The target was the HTH La-type RNA-binding domain-containing protein of Emiliania huxleyi.

Target sequence: MAEAASDSSLAPPAELVSQLGFYFSDSNLRRDRFLIRLTGADGTGAVPIETLATFNRVAAHTQDVGVIVAALRQAPGLVVSDDEQSVRRVSPLP

Starting nanobody, numbered sequentially along the chain: QVQLQESGGGLVQAGGSLRLSCAASGSISSDSLAGWYRQAPGKQREFVAISLGDETRYAGSVKGRFTISRDNAKNTVYLQMNSLEPEDTAVYYCNVFDNDKNYWGQGTQVTVSA

Predicted starting complex, target first:
Amino acid sequence: MAEAASDSSLAPPAELVSQLGFYFSDSNLRRDRFLIRLTGADGTGAVPIETLATFNRVAAHTQDVGVIVAALRQAPGLVVSDDEQSVRRVSPLP
Amino acid sequence: QVQLQESGGGLVQAGGSLRLSCAASGSISSDSLAGWYRQAPGKQREFVAISLGDETRYAGSVKGRFTISRDNAKNTVYLQMNSLEPEDTAVYYCNVFDNDKNYWGQGTQVTVSA
């Protein structure tokens, strides 16, 4: 049986996880003119992860897209695409 | 399937201007996300400018000097670069995100001499 060791040195910053979740939150997304054009009015369209990397609050944490992908996978209610290039909400905006 | 081709790069003295063009082959929607990124030797690719609808965003280091624009009739994205500095030296890449598909050009070299 493979070792079940977790490696916390690979964990994305918790503040980054929270910031990424906030962008897609019900309250923020519907008010973010830039993101809503990408996601559409119901909030389910994909956003390129490279685009999220351009956001000042994201860039302050990391320039490594792999760290951003890891953070997005930990944010509740978001799905990263199979090719790891985009992310979307699981549920439409209410 | 879209392919992107950059042009307009080259060597320019500091203080000069260049205009980059990015021609898209194939159909892209007028609401696609278009952008310019750059990569200097030994550095990660960095954001320069993006355009989505009538919204534009710029990296702080280029704000006020660079202008992104689009000609949707020609399927072309532009980057007007003014007041160039040696620190702007990089390969510049065009990027388009359309219908959940991400397209990148091959890049065009911009070299700014002191």

All structures and binding effects here came from computation, not measurement.

## Step 1: L33R, F97V, D100S, N102S

The binder's Leu33, in CDR1, lay against the target's Leu38, Pro48 and Thr51. In CDR3, Phe97 covered target Ala46, Pro48 and Ser86, Asp100 grazed Ala46, and Asn102 hydrogen-bonded to Gln85.

With these four changes, predicted binding fell sharply. No reliable complex emerged. Adding charge to a largely nonpolar patch and removing an aromatic ring were both plausible causes.

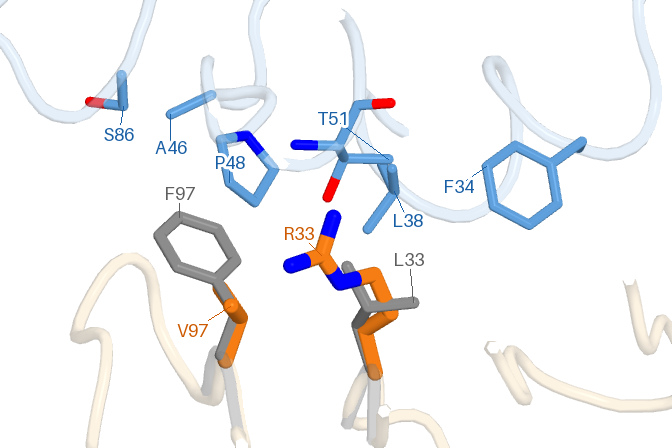
L33R and F97V overlaid on the earlier pose near target Leu38 and Pro48, with old side chains gray, new ones orange and target residues blue. Dashes in these pictures mark polar contacts in a single prediction; the description keeps to bonds found in a majority of the models.

## Step 2: L52Y, F97S

The binder's Leu52, in CDR2, nestled among target Phe34, Arg37 and Leu38, while Phe97 covered the Pro48 patch.

When both changes were applied, the association was predicted to weaken greatly. The binder's placement became uncertain. Tyrosine may have been too bulky, and serine too small and polar to replace a ring.

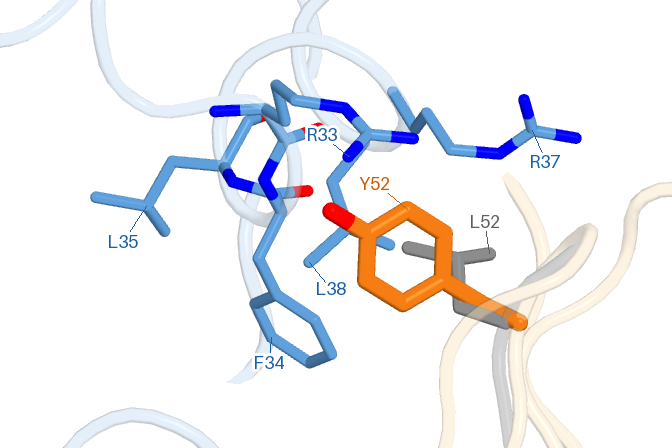
L52Y overlaid on the earlier pose beside target Phe34, Arg37 and Leu38.

## Step 3: I50D, N102S

The binder's Ile50, in CDR2, rested on target Phe34, and Asn102 bonded to target Gln85.

This variant's predicted affinity was far below the baseline's. It had no convincing pose. Burying a carboxylate against an aromatic ring is costly, which may explain the loss.

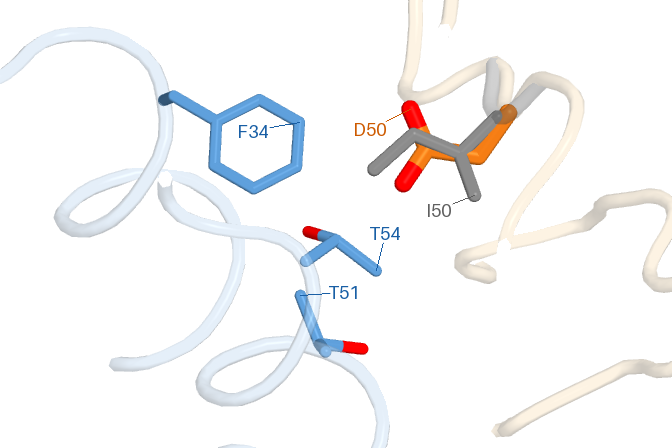
I50D overlaid on the earlier pose near target Phe34, Thr51 and Thr54.

## Step 4: L52V, R57K

Both changes fell in CDR2, where Leu52 touched target Phe34, Arg37 and Leu38, and Arg57 leaned on Phe34.

Given this pair, the binder was expected to bind better, and it became the baseline. Val52 kept all of leucine's partners, Lys57 added target Phe55, and the binder's Glu55 now met Phe34. Smaller side chains perhaps let the loop settle more snugly.

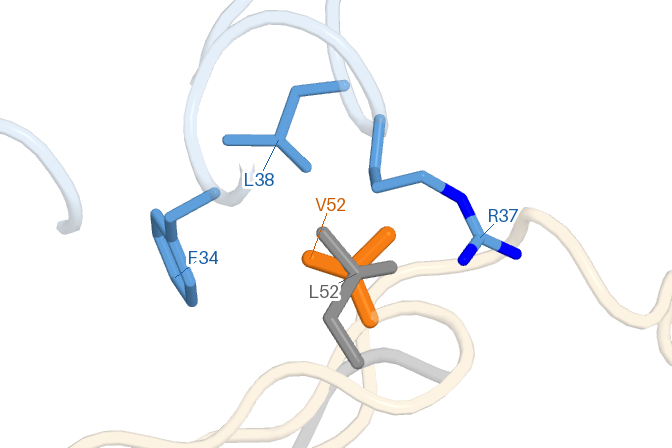
L52V beside target Phe34, Arg37 and Leu38.

## Step 5: I50H, G53W, T56Y, D100Y

The binder's Ile50 touched target Phe34, Gly53 skimmed Arg37, and Asp100 now formed a salt bridge with Arg88. Thr56 had no steady partner.

With these changes in place, modelled engagement was far poorer than the baseline's. No trustworthy pose remained. Four new rings may have crowded the interface, and tyrosine could not preserve the salt bridge.

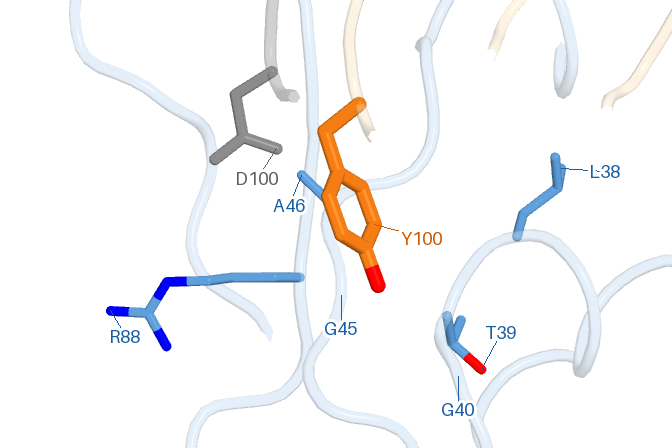
D100Y near target Ala46 and Arg88.

## Step 6: V52S, G53A, D54Y, N102I

The binder's Val52 sat among target Phe34, Arg37 and Leu38, and Asp54 formed a salt bridge with Arg37. Gly53 and Asn102 brushed target Arg37 and Gln85, respectively.

With these four, the binder appeared in the prediction to bind much less tightly. Its position was unresolved. Giving up nonpolar packing and a charge pair together may have been too much.

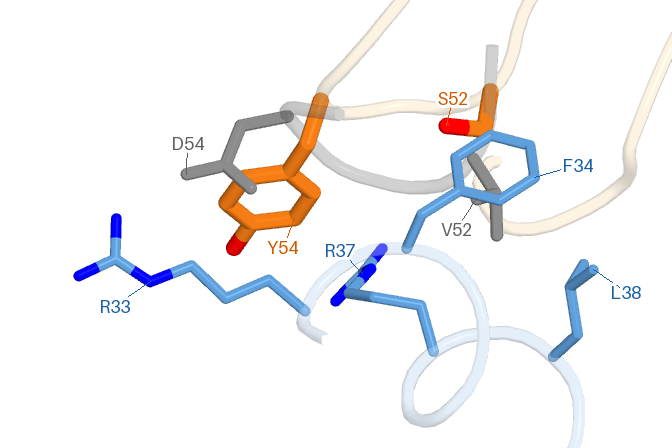
V52S and D54Y near target Arg33, Phe34, Arg37 and Leu38.

## Step 7: S32A, E55L

The binder's Ser32 made no lasting contact, while Glu55 lay against target Arg33 and Phe34.

Predicted binding went up, and both changes were carried forward. Leu55 kept the same partners and Ala32 had none, although binder Asp31 lost its salt bridge to target Arg37. Leucine probably suited the phenyl ring and arginine's hydrocarbon stem better than glutamate did, but an indirect effect of Ala32 remained possible.

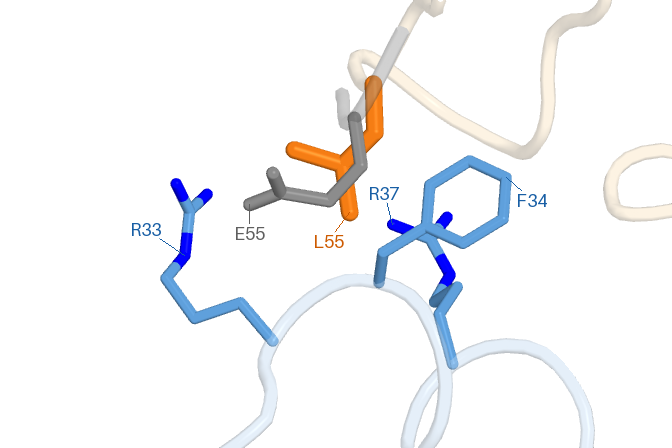
E55L beside target Arg33, Phe34 and Arg37.

## Step 8: V52L, F97Y

The binder's Val52 touched target Phe34, Arg37 and Leu38, and Phe97 touched Ala46, Pro48 and Ser86.

When these changes were applied, the modelled interaction weakened greatly. Leu52 kept its neighbours and even added a backbone hydrogen bond to target Arg37, but Tyr97 lost Ser86. The extra hydroxyl may have fitted poorly, and restoring leucine may have undone part of the gain from step 4.

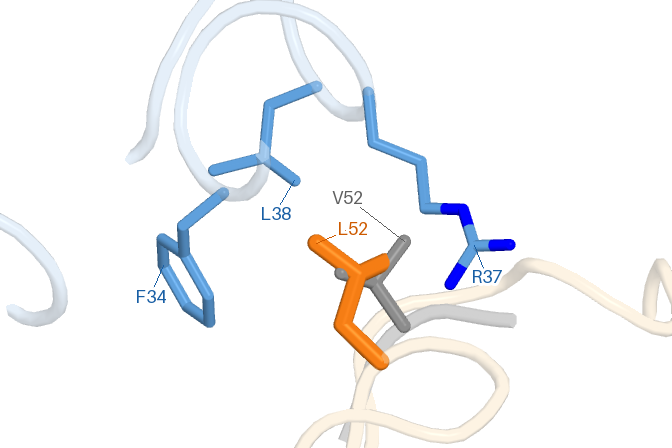
V52L among target Phe34, Arg37 and Leu38.

## Step 9: D98Q, N102L

In CDR3, Asp98 had no steady partner, and Asn102 hydrogen-bonded to target Gln85.

This variant had higher predicted affinity and became the baseline. Gln98 made no steady contact, and Leu102 only grazed Gln85. Elsewhere, binder Asp31 replaced Asp54 as the salt-bridge partner of target Arg37, and Leu55 reached Arg37 too. Binder Lys57 bonded to the backbone of target Thr54, while Leu33 left target Pro48. The benefit seemed indirect, since the new residues' own contacts did not explain it.

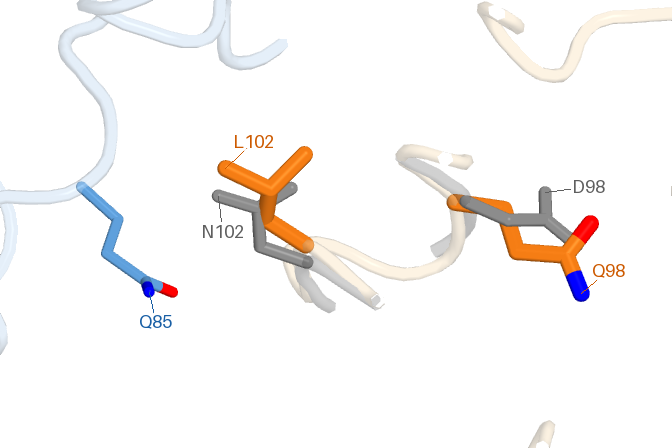
N102L and D98Q with target Gln85.

## Step 10: D100I, L102Q

The binder's Asp100 and Leu102 lightly touched target Ala46 and Gln85, respectively.

Given these changes, the binder was expected to bind worse. Ile100 added a faint contact with target Ser86, and Gln102 one with target Glu50. Binder Leu33 and Lys57 regained target Pro48 and Phe34, but Lys57 lost its hydrogen bond and Leu55 left Arg37. Removing an acid that could pair with target Arg88 may also have mattered.

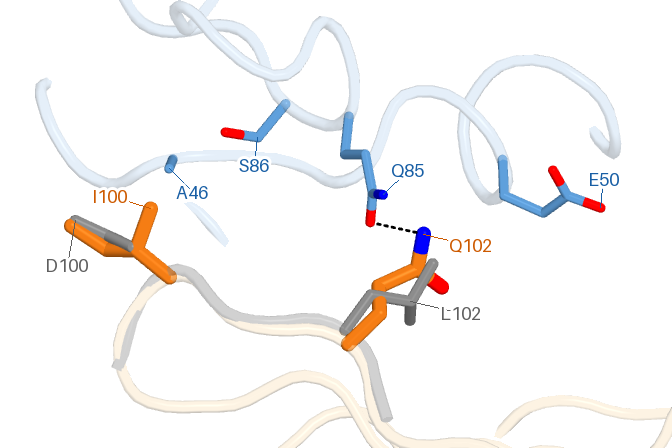
L102Q and D100I near target Ala46, Glu50, Gln85 and Ser86.

## Step 11: S30T, L33Y

In CDR1, Ser30 brushed target Arg37, and Leu33 rested on target Leu38 and Thr51.

With this pair in place, the target was predicted to be held far less well. Tyr33 kept leucine's partners, but Thr30 had none. Binder Asp54 regained target Arg37, while Lys57 lost target Phe55. These shifts hardly explained so large a drop, though the bulky ring may have strained the fit.

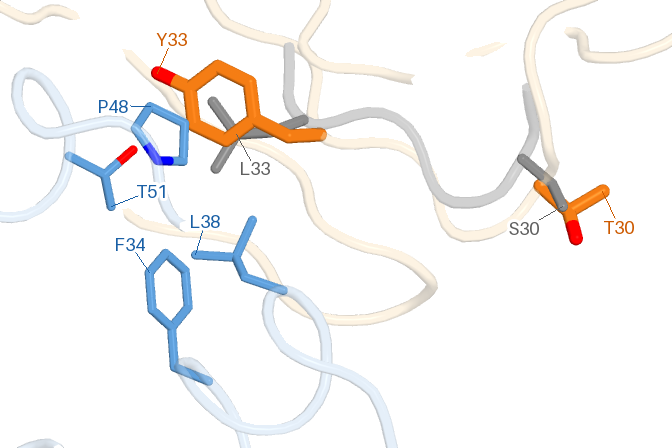
L33Y and S30T near target Phe34, Leu38, Pro48 and Thr51.

## Step 12: K57M, L102N

The binder's Lys57 lay against target Thr54 and Phe55 and hydrogen-bonded to the Thr54 backbone. Leu102 skimmed target Gln85.

With these changes, the modelled binder appeared to bind much less tightly. Met57 touched target Phe34 and Phe55 but lost Thr54, and binder Leu55 left Arg37. Asn102 recovered its bond to Gln85, and binder Asp54 its bridge to Arg37, without rescuing the design. Losing lysine's charged tip was one plausible cause, and reversing N102L another.

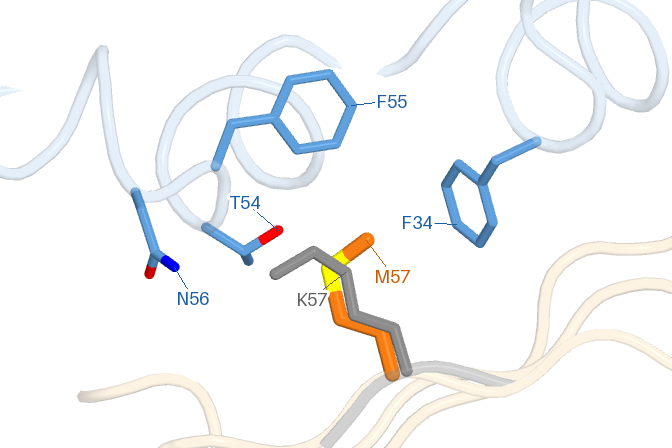
K57M near target Phe34, Thr54 and Phe55.

## Step 13: D54E, N99S

Neither Asp54 nor Asn99 of the binder had a steady target contact in the baseline.

Predicted binding stayed about the same, so the baseline was kept. Glu54 just reached target Arg37, Ser99 had no partner, and binder Lys57 lost its hydrogen bond. That bond therefore seemed dispensable, and these peripheral positions tolerant.

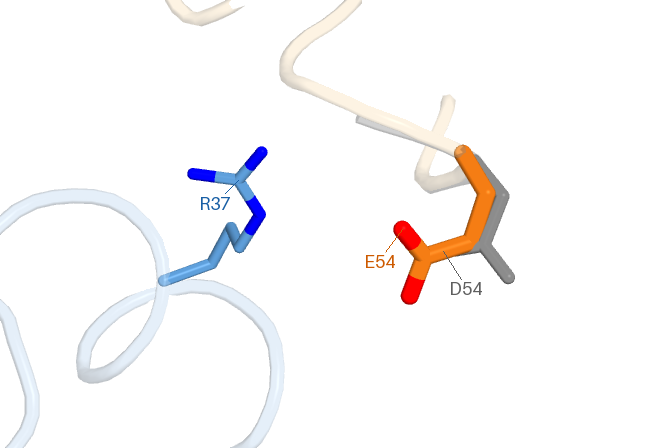
D54E beside target Arg37.

## Step 14: L33M, I50Q, K57D, F97Y

The binder's Leu33 touched target Leu38 and Thr51, and Ile50 touched Phe34. Lys57 held target Thr54 and Phe55, while Phe97 covered Ala46, Pro48 and Ser86.

When all four were changed, the association was predicted to weaken severely. No dependable pose was found. Several packing sites and a charge were altered together, so no single cause could be identified.

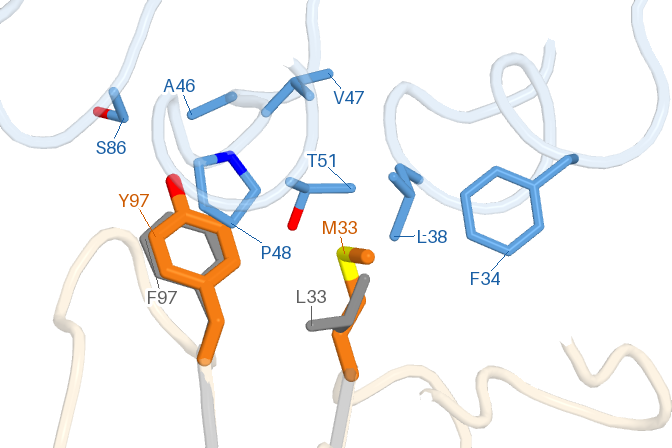
F97Y and L33M overlaid on the earlier pose near target Leu38, Pro48 and Ser86.

## Step 15: A34V, V52I, N99S, K101I

Of these binder residues, only Val52 steadily touched the target, at Phe34, Arg37 and Leu38.

The variant's predicted affinity was similar to the baseline's, and it was not adopted. Ile52 kept the same partners, the other three made no steady contact, and gains and losses elsewhere apparently balanced. Isoleucine, branched near the backbone like valine, seemed an acceptable substitute.

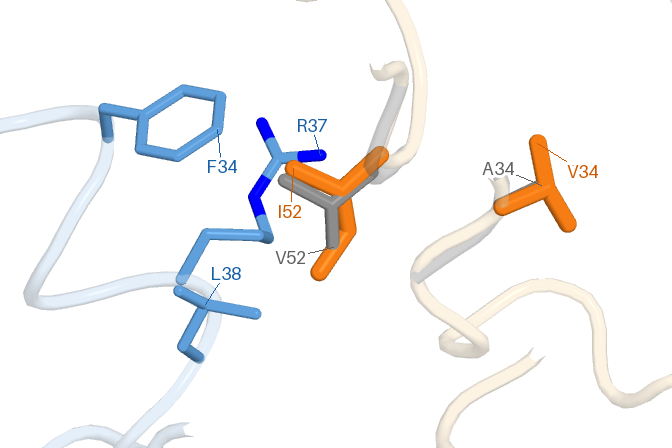
V52I and A34V with target Phe34, Arg37 and Leu38.

## Step 16: I50R, D54E, T56S, K101I

The binder's Ile50 rested on target Phe34, whereas Asp54, Thr56 and Lys101 had no steady partners.

Given these changes, the binder was expected to bind better, and all four were retained. Arg50 lay against target Phe34 and Thr51 and hydrogen-bonded to Thr54, while the other three stayed out of contact. Binder Leu33 gained target Phe34 and Pro48, and Lys57 traded its hydrogen bond and target Phe55 for Phe34. Arginine's long stem and polar tip offered the likeliest explanation, although it was never tested alone.

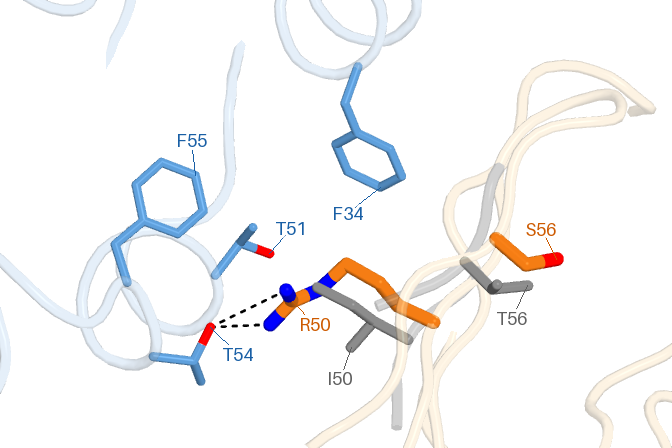
I50R and T56S near target Phe34, Thr51, Thr54 and Phe55.

## Step 17: S30Y, G53Q

The binder's Ser30 and Gly53 each brushed target Arg37.

With this pair in place, modelled engagement fell below the baseline's. Tyr30 made no steady contact. Gln53 lay against Arg37 and hydrogen-bonded to it, but binder Asp31 lost its salt bridge there. Glutamine may have competed for the arginine without repaying the cost.

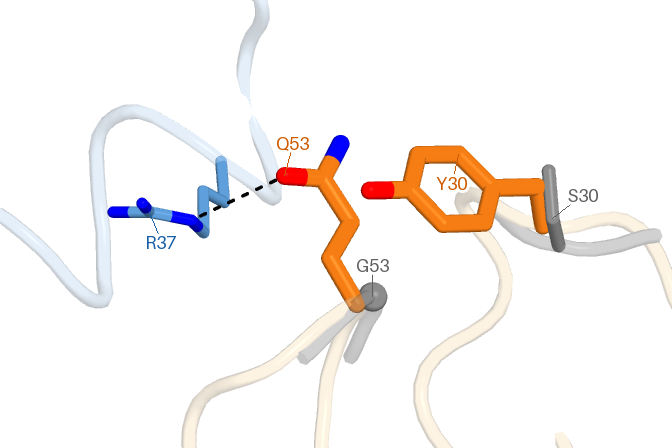
G53Q and S30Y with target Arg37.

## Step 18: D31K, R50Y

The binder's Asp31 paired with target Arg37, while Arg50 touched target Phe34 and Thr51 and bonded to Thr54.

With these changes, the binder appeared in the prediction to bind far less tightly. No credible complex formed. Lysine probably repelled Arg37, and a rigid tyrosine may have been unable to follow arginine's path.

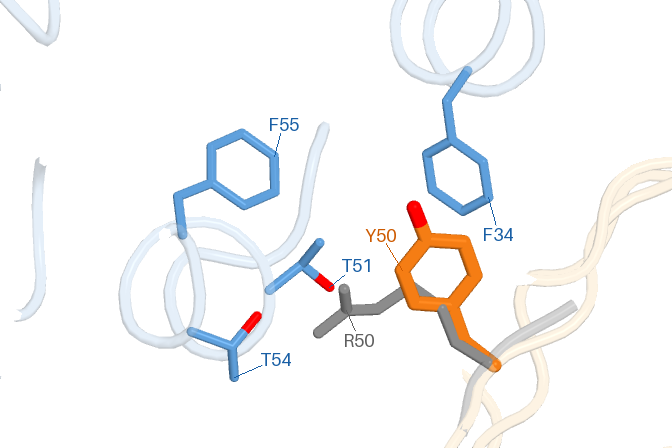
R50Y overlaid on the earlier pose near target Phe34, Thr51 and Thr54.

## The resulting design

The best design came from step 16 and carried S32A, I50R, L52V, D54E, E55L, T56S, R57K, D98Q, K101I and N102L. It was predicted to bind far better than the starting nanobody, with a confidently modelled interface.

Final sequence: QVQLQESGGGLVQAGGSLRLSCAASGSISSDALAGWYRQAPGKQREFVARSVGELSKYAGSVKGRFTISRDNAKNTVYLQMNSLEPEDTAVYYCNVFQNDILYWGQGTQVTVSA

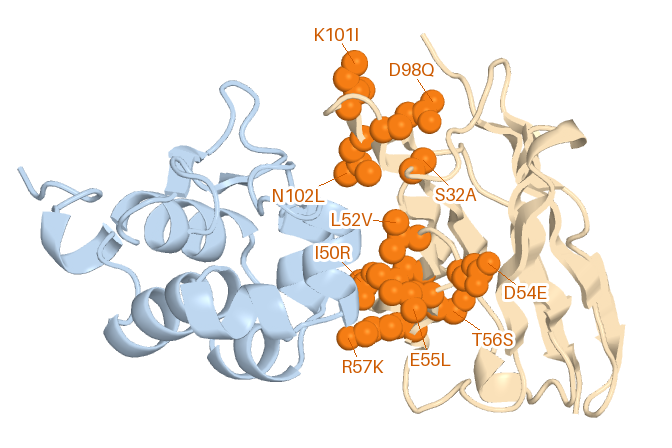
The final complex, with the target pale blue, the binder pale orange and side chains that differ from the start as orange spheres.

## What the predictions favored

Because changes always came in groups, these preferences were inferences. The interface centred on the target's helical Phe34, surrounded by binder Leu33, Arg50, Val52, Leu55 and Lys57. The predictions favored leucine at binder positions 33 and 55, and valine or isoleucine at 52. At 50 they favored arginine, which both packed and hydrogen-bonded, and at 57 a basic residue, with lysine in the best design.

Binder Phe97 covered a second patch, at target Ala46, Pro48 and Ser86, and every variant replacing it fared far worse. Acids at binder positions 31 and 100 complemented target Arg37 and Arg88. Framework residues Tyr37 and Phe47 completed the interface against target Glu50 and Thr54.

The predictions argued against large side chains at binder positions 33 and 53, serine or tyrosine at 52, a positive charge at 31, and aspartate, histidine, glutamine or tyrosine at 50. They also warned against pursuing hydrogen bonds for their own sake, since several variants that gained one were predicted to bind worse.